User: Which surface of the target, a HutD family protein from Micrococcaceae, does this antibody Fv cover?
Target: MPKPSGFKVVHPARLSRMRWANGGGATREIGIGFRDAPHTAGYAWRLSLAELTRAADFSLLPGIDRIFTLASPGPLTLSINGVQRTLELGQAVEFTGEAKVQVALLTAGPQLGLNLMTHRSISAGAVLTARRNGRLQLDPRAGVVAATVLAGRATLTGDRRLTDLATLILGSEVEELHAEDCLLAVTTIHSD
Starting design: VH: QVQLVQSGAEVKKPGASVKLSCKASGFNVKFSYISWVRQAPGQGLEWMGEIKIKDLKTNYAQKFQGRVTITADTSTSTAYMELSSLRSEDTAVYYCARARLIAPFVGNILKILVIRSWGQGTLVTVSS VL: DIQMTQSPSSLSASVGDKVTITCHASQGISEALAWYQQKPGKAPKPLIYAASNLQSGVPSRFSGGGSGADYTLTISSLQPEDFATYYCQQGLSRPYTFGQGTKVEIK

Modelled complex:
């Protein structure tokens, strides 16, 4: 009995835009994962696209580890516990959810960040970026849960096109992409 | 703030043993490896071995097999490295490092080692 | 064991120069390649992981590239604080060996 494809393609333009209370940005939720079936204690990982429009504080998220990857042309400067970090497209910073993080400098219109959140007691995550051409394989047995197109384009075998910060969320099967000058951010999760 | 704080400098005679400590704070140690790397004066870096904190499984470089023992106390988030039968050639700065395994983009390789942070180092001097 | 060979062993350059350091592995390492900066008397500082990913807090003038057995670290515009020794390390298989180092001196 064949199973349908376990993957999902998420296009940010079709996602609900949740504005921040402080007025400095908005968030689109890309995906969420659990170690077990959904339960009330929390998620193992959550992936979102943040839109930053002016200087503002990030929310404190006790018990959560975060990786912020710049998903728009840089530069973007963040202040993390008072230490400035300047990012270009595809570069990332890691910090705890208890850290005081704010946008220190915006020099142009909206900036976009790919935000990985992991529940510290359940899992650990990584985001790995690289520019690629040609065929790529993404293997969920290696812990890959998602791949986001930061620039360029990619297609799934068979026809489905990924551009404009689209994210492939993996199921249980290996997926193959054909990349065309594609800057790809790959999210991996390790849990027990 | 992520920190790895190592024990202080040691002076030892040949044939003795040394046990160094590495206390981790400010990050999730459960899914981490603690690696030990040494650097002799004026020389490069040499990977000695590691311990996976979750299950305490160890791996050692063949050069140190039989002389090195790496342990950890999960209740204190502290890793230890003991090197026995010391010789003058063991004079070095010994570093601990926090590492994780991540998935690569390429091929059928499931995981690769990534070191995120290093301790300050501990000088061990072995002299007669 | 996978042997890691860096080139050059040392170099001198002026502030503002583009500097490229290479690292050759004795076999393909599937981009399991890291770069570190070390200043005298200090612990190594992570710069690059997985061949091309910049570690947090590392200035954007640093970049990494390569594939297979051959990798590069590039400093696009050398600054006075970039005087240091640079090491590559393969992270594919144990023992996780390092290159011998490249000393960068500022003219």
């Amino acid at each position: 009995m064949p199973k349908p494809s376990g993957f999902k393609v998420v296009h940010p333009a079709r996602l609900s835009r949740m504005r921040w209370a402080n007025g400095g940005g908005a968030t689109r939720e890309i995906g969420i994962g659990f170690r077990d079936a959904p339960h009330t204690a929390g998620y193992a990982w959550r992936l979102s696209l943040a839109e930053l429009t002016r200087a503002a504080d990030f929310s404190l998220l006790p018990g959560i580890d975060r990786i912020f990857t710049l998903a728009s042309p840089g530069p973007l400067t963040l202040s993390i516990n008072g230490v400035q970090r300047t990012l270009e497209l595809g570069q990332a910073v890691e910090f705890t959810g208890e850290a005081k993080v704010q946008v220190a400098l915006l020099t142009a219109g909206p900036q976009l960040g790919l935000n990985l959140m992991t529940h510290r007691s359940i899992s650990a995550g990584a985001v790995l970026t690289a520019r690629r051409n040609g065929r790529l394989q993404l293997d969920p047995r290696a812990g890959v849960v998602a791949a986001t197109v930061l620039a360029g384009r990619a297609t799934l075998t068979g026809d489905r096109r990924l551009t404009d910060l689209a994210t492939l969320i993996l199921g249980s099967e290996v997926e193959e992409l054909h990349a065309e000058d594609c800057l790809l951010a790959v999210t991996t999760i390790h849990s027990d | 703030q992520v920190q790895l704080v190592q024990s202080g400098a040691e002076v030892k005679k040949p044939g003795a043993s040394v046990k160094l400590s590495c206390k981790a704070s400010g990050f999730n140690v459960k899914f981490s490896y603690i690696s030990w790397v040494r650097q002799a004066p004026g020389q490069g870096l040499e990977w000695m071995g590691e311990i996976k904190i979750k299950d305490l499984k160890t791996n050692y470089a063949q050069k140190f097999q039989g002389r090195v023992t790496i342990t950890a106390d999960t209740s204190t988030s502290t890793a230890y490295m003991e090197l026995s039968s010391l010789r003058s050639e063991d004079t070095a700065v010994y570093y601990c490092a926090r590492a994780r395994l991540i998935a690569p983009f390429v091929g059928n390789i499931l995981k690769i080692l990534v070191i995120r942070s290093w301790g300050q180092g501990t000088l061990v001097t072995v002299s007669s | 064991d996978i042997q890691m060979t860096q080139s050059p062993s040392s170099l001198s350059a002026s502030v503002g120069d583009k500097v490229t350091i290479t690292c050759h592995a004795s076999q393909g390492i599937s981009e399991a390649l890291a770069w570190y900066q070390q200043k005298p008397g200090k612990a190594p500082k992570p710069l690059i992981y997985a061949a091309s990913n910049l570690q947090s807090g590392v200035p954007s003038r640093f970049s990494g590239g390569g594939s297979g057995a051959d990798y590069t670290l590039t400093i696009s515009s050398l600054q006075p604080e970039d005087f240091a020794t640079y090491y590559c390390q393969q992270g594919l298989s144990r023992p996780y060996t390092f290159g011998q180092g490249t000393k960068v001196e500022i003219k």

Expert: It lies across a face made mostly of strands, including the stretch from target Arg120 to Arg132, and reaches the C-terminal Asp192. Residues are numbered sequentially along each chain, with binder residues marked heavy or light. Every structure and binding effect here is a computed prediction, not a measurement. Each candidate is compared with the template, the best design so far.

User: What does heavy p.Lys54Asp / light p.Glu31Asp do?

Expert: Predicted affinity falls, so the starting design remains the template. Heavy Lys54 forms a salt bridge with target Asp192, and light Glu31 forms one with target Arg132. The candidate cannot be placed reliably on the target. Charge reversal beside Asp192 or a shorter reach toward Arg132 could be responsible.

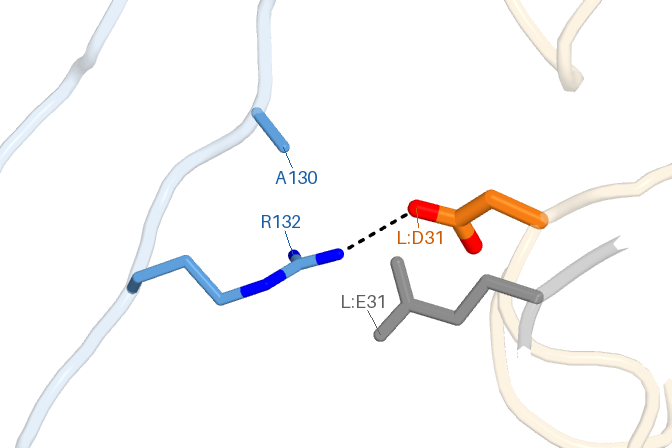
Light p.Glu31Asp is shown near target Ala130 and Arg132, with the old side chain gray, the new one orange and target residues blue. Dashes in these pictures mark polar contacts in a single prediction; some don't hold up in repeat predictions, and the text doesn't count them.

User: And heavy p.Ile109Val/p.Arg116Lys?

Expert: This candidate is predicted to bind better and becomes the template. Both replacements lie in CDR-H3. Heavy Lys116 keeps arginine's salt bridge to target Glu94, while neither residue at heavy 109 touches the target consistently, so the contacts do not explain the gain.

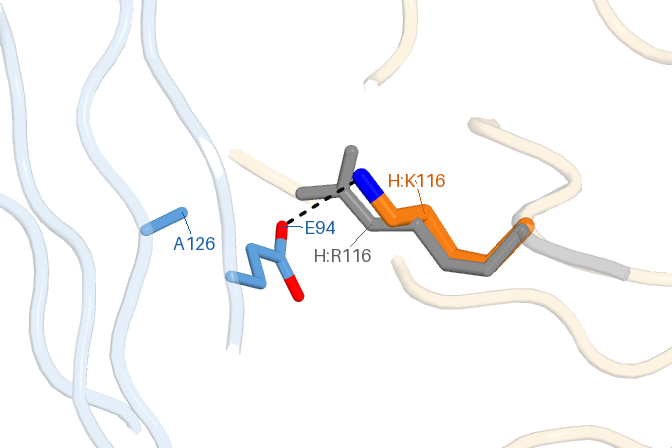
Heavy p.Arg116Lys is shown with target Glu94 and Ala126.

User: How does heavy p.Leu101His/p.Val106Ser fare?

Expert: The modelled interface improves, and both replacements join the template. Heavy His101 grazes target His190, whereas leucine has no lasting contact in the previous template. Heavy 106 has none before or after. More polar side chains may suit these parts of the loop, but that is only an inference.

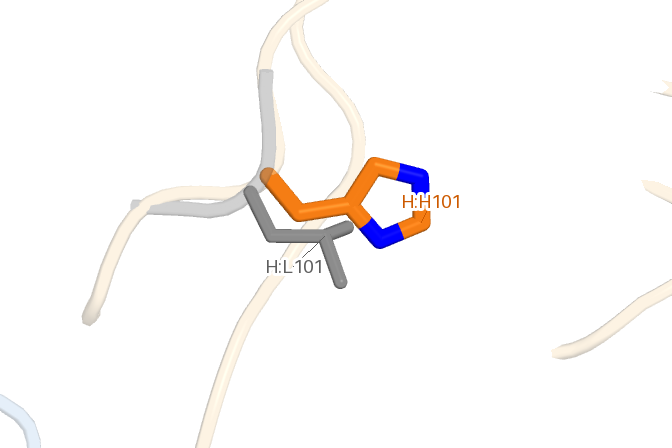
Heavy p.Leu101His is shown with no target residue close enough to be drawn.

User: What about heavy p.Arg100Gln/p.Phe105Ile?

Expert: Predicted affinity is about the same, and the template stays. Heavy Arg100 hydrogen-bonds to the backbone of target Gly125, which glutamine only brushes. Heavy Phe105 rests on a largely hydrophobic patch of target Leu128, Thr129, Ala130, Leu184 and Val186, and isoleucine keeps all but Leu184. New contacts elsewhere, including a salt bridge from heavy Arg98 to target Glu94, may offset the losses.

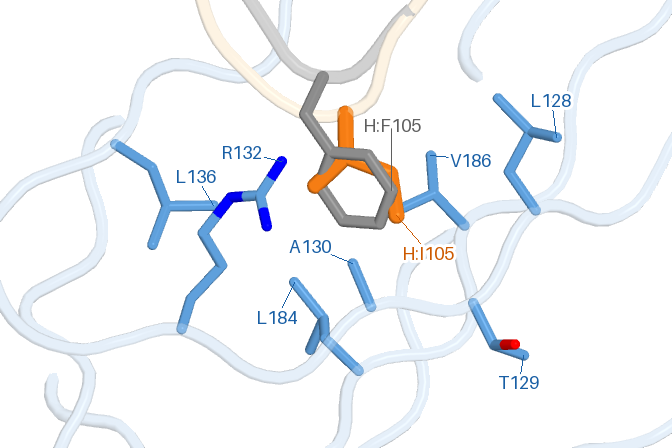
Heavy p.Phe105Ile is shown with target Leu128, Thr129, Ala130, Leu184 and Val186.

User: What happens with heavy p.Ala103Gly / light p.Ser56Arg?

Expert: The pair is predicted to weaken binding greatly and is dropped. Glycine lacks the methyl group that heavy Ala103 sets against target Ala142. Light Ser56 sits against target Val93, whereas arginine only skims Glu94 and Thr96. The light chain gains contacts with target Arg85, Thr86 and Glu94, but hydrogen bonds to Ser121 and Thr129 disappear, suggesting a shifted binder.

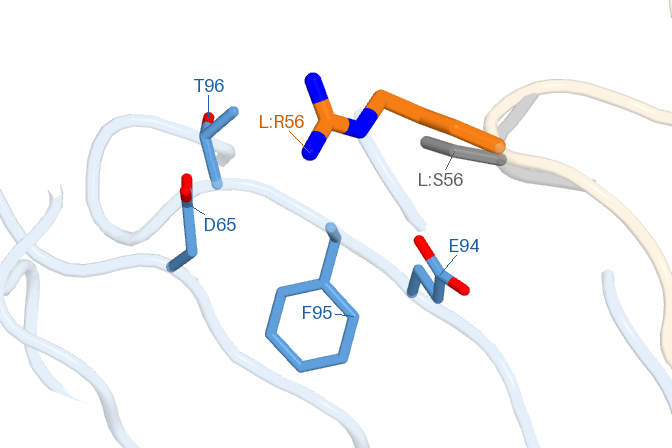
Light p.Ser56Arg is shown near target Glu94, Phe95 and Thr96, with the old binder laid onto the new pose.

User: And heavy p.Leu110His / light p.Ala50Phe?

Expert: The modelled interface deteriorates, leaving the template unchanged. Heavy 110 loses its faint contact with target Ala142. Light Phe50 covers target Leu128 and Ala130, where alanine hardly reaches Leu128. Meanwhile heavy Phe105 exchanges target Thr129 for Leu138, so the added ring may be crowding an occupied patch.

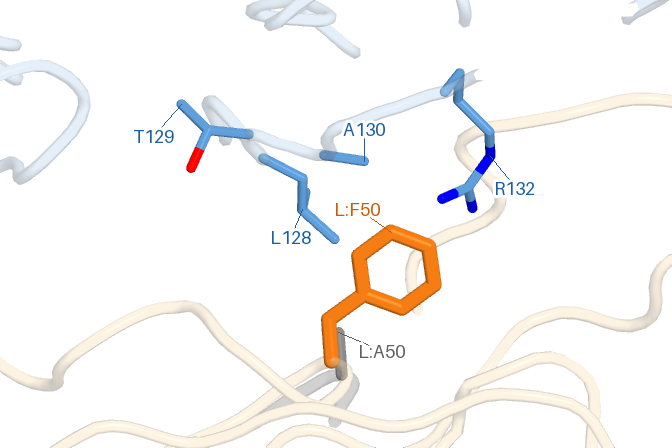
Light p.Ala50Phe is shown with target Leu128, Thr129, Ala130 and Arg132.

User: What comes of heavy p.Phe105Glu / light p.Asn53Leu?

Expert: Predicted affinity falls sharply, and neither replacement is kept. No dependable pose emerges. Glutamate would put a charge on the hydrophobic patch under heavy 105, and leucine cannot supply the side-chain hydrogen bonding that light Asn53 offers target Thr129. Either could account for the result.

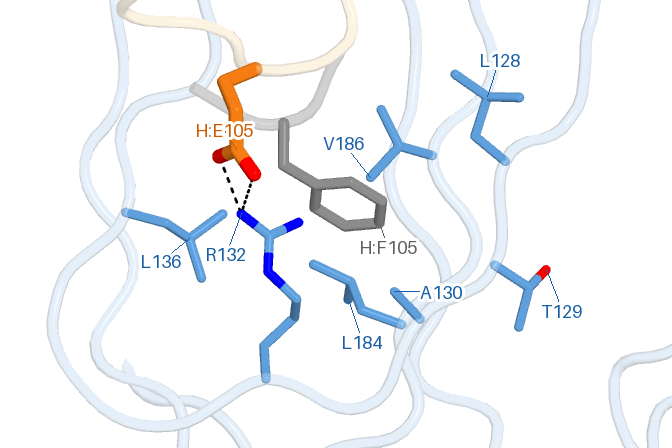
Heavy p.Phe105Glu is shown with target Leu128, Ala130, Arg132, Leu184 and Val186.

User: How about heavy p.Phe105Leu / light p.Asn53Gln/p.Leu92Tyr?

Expert: Predicted binding is essentially unchanged, so the template holds. Heavy Leu105 retains target Leu128, Ala130 and Val186, giving up Thr129 and Leu184. Light Gln53 keeps the hydrogen bond to the Thr129 backbone, loses the one to its side chain and leans on Leu128. Light 92 makes no regular contact either way. Preserving hydrophobic character at heavy 105 and polarity at light 53 appears to be tolerated.

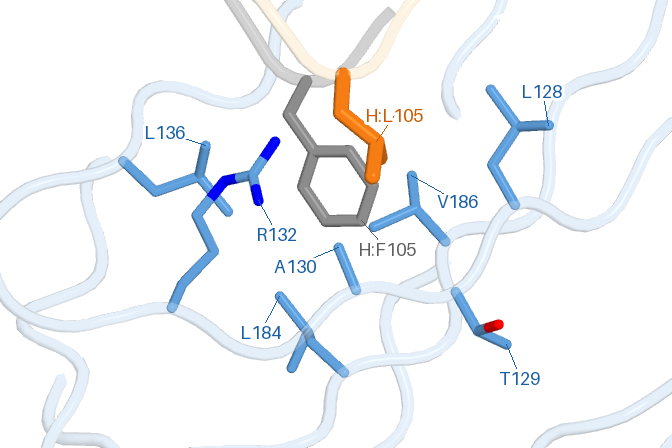
Heavy p.Phe105Leu is shown with target Leu128, Thr129, Ala130 and Val186.

User: What does heavy p.Asn28Gly/p.Ile102Leu do?

Expert: It is predicted to destabilize the complex and is set aside. Heavy Asn28 lies against target Arg120 and hydrogen-bonds to its backbone. Glycine instead bonds to target Asp65 through its own backbone, and neighboring heavy Phe27 gains contacts there. Heavy Ile102 fits against target Ala126 and Leu128, but leucine merely grazes Ala126, so branching may matter. Light Asn53 also loses a hydrogen bond to target Thr129.

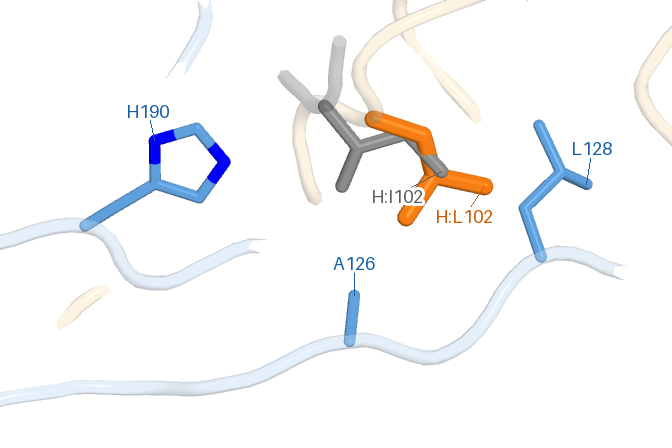
Heavy p.Ile102Leu is shown with target Ala126, Leu128 and His190.

User: And heavy p.Arg100Lys/p.Gly107Thr?

Expert: This candidate is predicted to bind worse, and the template stands. Heavy Lys100 preserves the hydrogen bond to the backbone of target Gly125, and heavy 107 loses only a marginal contact with target Gln137. That explains little, though threonine might restrict a loop shape that glycine allows.

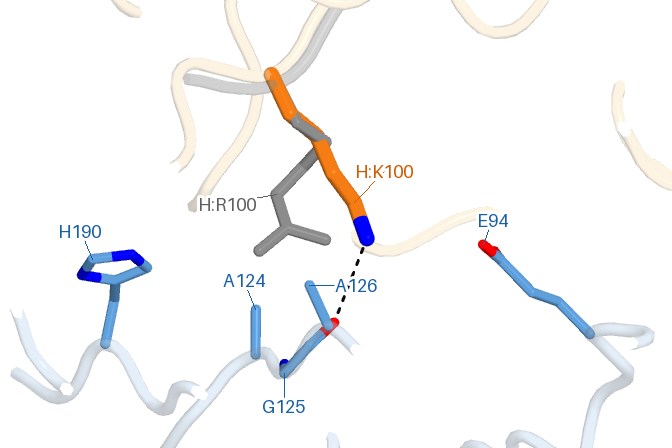
Heavy p.Arg100Lys is shown with target Ala124, Gly125 and Ala126.

User: What about heavy p.His101Leu/p.Lys116Arg?

Expert: The modelled interface deteriorates markedly, so the template keeps heavy His101 and Lys116. The brush with target His190 and the salt bridge to target Glu94 both persist, and heavy Lys111 gains contact with His190, leaving the drop unexplained. Since both replacements restore starting residues, at least one of His101 and Lys116 seems to matter.

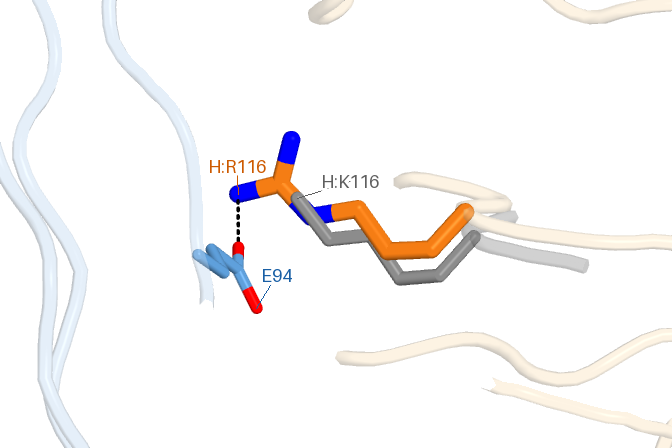
Heavy p.Lys116Arg is shown with target Glu94.

User: How does heavy p.Lys54Glu / light p.Glu31Gln fare?

Expert: Predicted affinity drops steeply, and the pair is discarded. In the template, heavy Lys54 touches target Asp192 and hydrogen-bonds to the Ser191 backbone, while light Glu31 pairs with target Arg132. The candidate has no trustworthy pose. Again an acid near Asp192 accompanies a change to Arg132's partner, here neutralizing it, so the two effects cannot be separated.

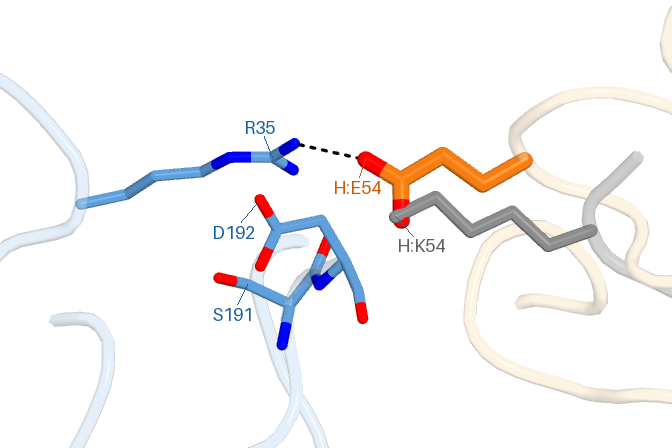
Heavy p.Lys54Glu is shown with target Arg35, Ser191 and Asp192.

User: And heavy p.Asn28Tyr/p.Phe105Tyr/p.Leu110Ile?

Expert: These are predicted to destabilize the complex severely and are not carried forward. Heavy 28 loses target Arg120, and heavy 110 loses target Ala142. Heavy Tyr105 keeps Val186 but otherwise leaves the patch for target Arg132, Leu136, Leu138 and Asp139, perhaps because its hydroxyl seeks a polar partner. Light Asn53 also gives up a hydrogen bond to target Thr129.

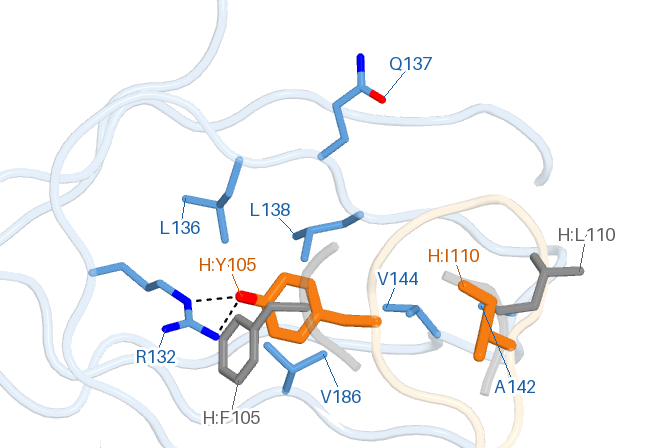
Heavy p.Phe105Tyr/p.Leu110Ile is shown with target Arg132, Leu136, Leu138, Ala142 and Val186.

User: What happens with heavy p.Ile102Asn / light p.Ser52Gly?

Expert: The candidate is predicted to bind far worse, so the template is retained. Polar asparagine only skims target Ala126 and Leu128, probably a poor substitute for isoleucine on this nonpolar surface. Light 52 loses its slight contact with target Thr129. Despite some new contacts elsewhere, packing on target Ala142 and hydrogen bonds to Ser121 and Thr129 also go.

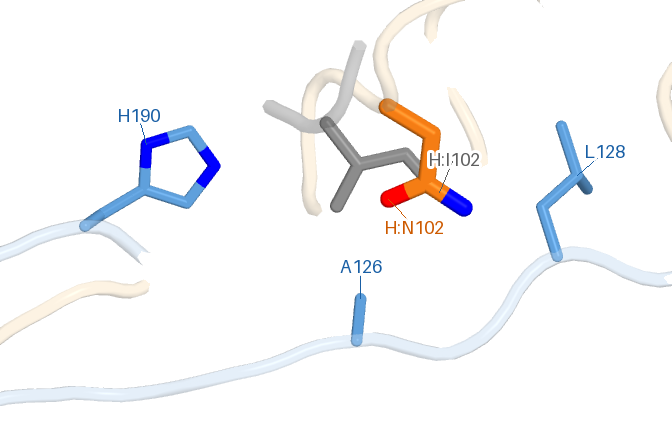
Heavy p.Ile102Asn is shown with target Ala126, Leu128 and His190.

User: What about heavy p.Tyr33Thr/p.Phe105Ile / light p.Tyr49Phe?

Expert: Predicted affinity rises, making this the template. Heavy Ile105 again holds the patch except for Leu184. Light 49, a framework position, stays against target Leu128 without its hydroxyl, and heavy 33 has no stable contact before or after. Light Ser56 gains packing and a hydrogen bond at target Glu94, while heavy Lys54 stops packing against target Asp192. Ile105 also appears in a candidate with unchanged predicted affinity, so it cannot take the credit alone.

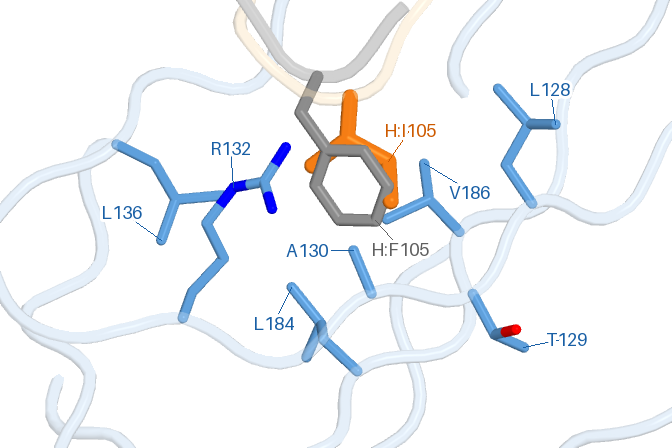
Heavy p.Phe105Ile is shown with target Leu128, Thr129, Ala130, Leu184 and Val186.

User: Which design is best overall?

Expert: That last template, which has a confidently modelled interface and is predicted to bind far better than the start. It carries heavy p.Tyr33Thr/p.Leu101His/p.Phe105Ile/p.Val106Ser/p.Ile109Val/p.Arg116Lys / light p.Tyr49Phe.
Final design: VH: QVQLVQSGAEVKKPGASVKLSCKASGFNVKFSTISWVRQAPGQGLEWMGEIKIKDLKTNYAQKFQGRVTITADTSTSTAYMELSSLRSEDTAVYYCARARHIAPISGNVLKILVIKSWGQGTLVTVSS VL: DIQMTQSPSSLSASVGDKVTITCHASQGISEALAWYQQKPGKAPKPLIFAASNLQSGVPSRFSGGGSGADYTLTISSLQPEDFATYYCQQGLSRPYTFGQGTKVEIK

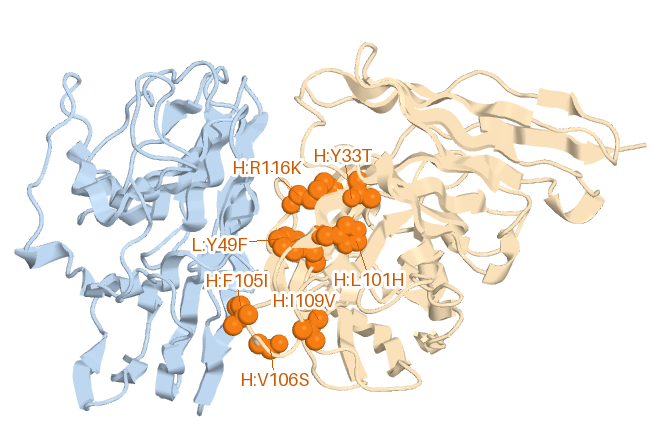
The final complex is shown with the target pale blue, the binder pale orange and side chains that differ from the start as orange spheres.

User: So what does this target want from a binder?

Expert: The predictions favor a hydrophobic center around target Leu128: isoleucine at heavy 102, isoleucine, leucine or phenylalanine at heavy 105, and an aromatic ring at light 49. Nearby, heavy Ala103 meets target Ala142, and heavy Phe31 covers target Ile122 to Ala124.

Around that center, they favor an amide at light 53 for target Thr129, small light Ser56 beside Val93, heavy Asn28 at Arg120 and heavy Arg100 at Gly125. Charges are complementary: heavy Lys116 faces target Glu94, light Glu31 faces Arg132, and heavy Lys30 faces Asp192. Heavy His101 is also worth keeping.

They argue against acids at heavy 54, charge or a hydroxyl at heavy 105, asparagine or leucine at heavy 102, and bulk at light 50 or 56. Every candidate combines replacements, so these single-position preferences remain inferences.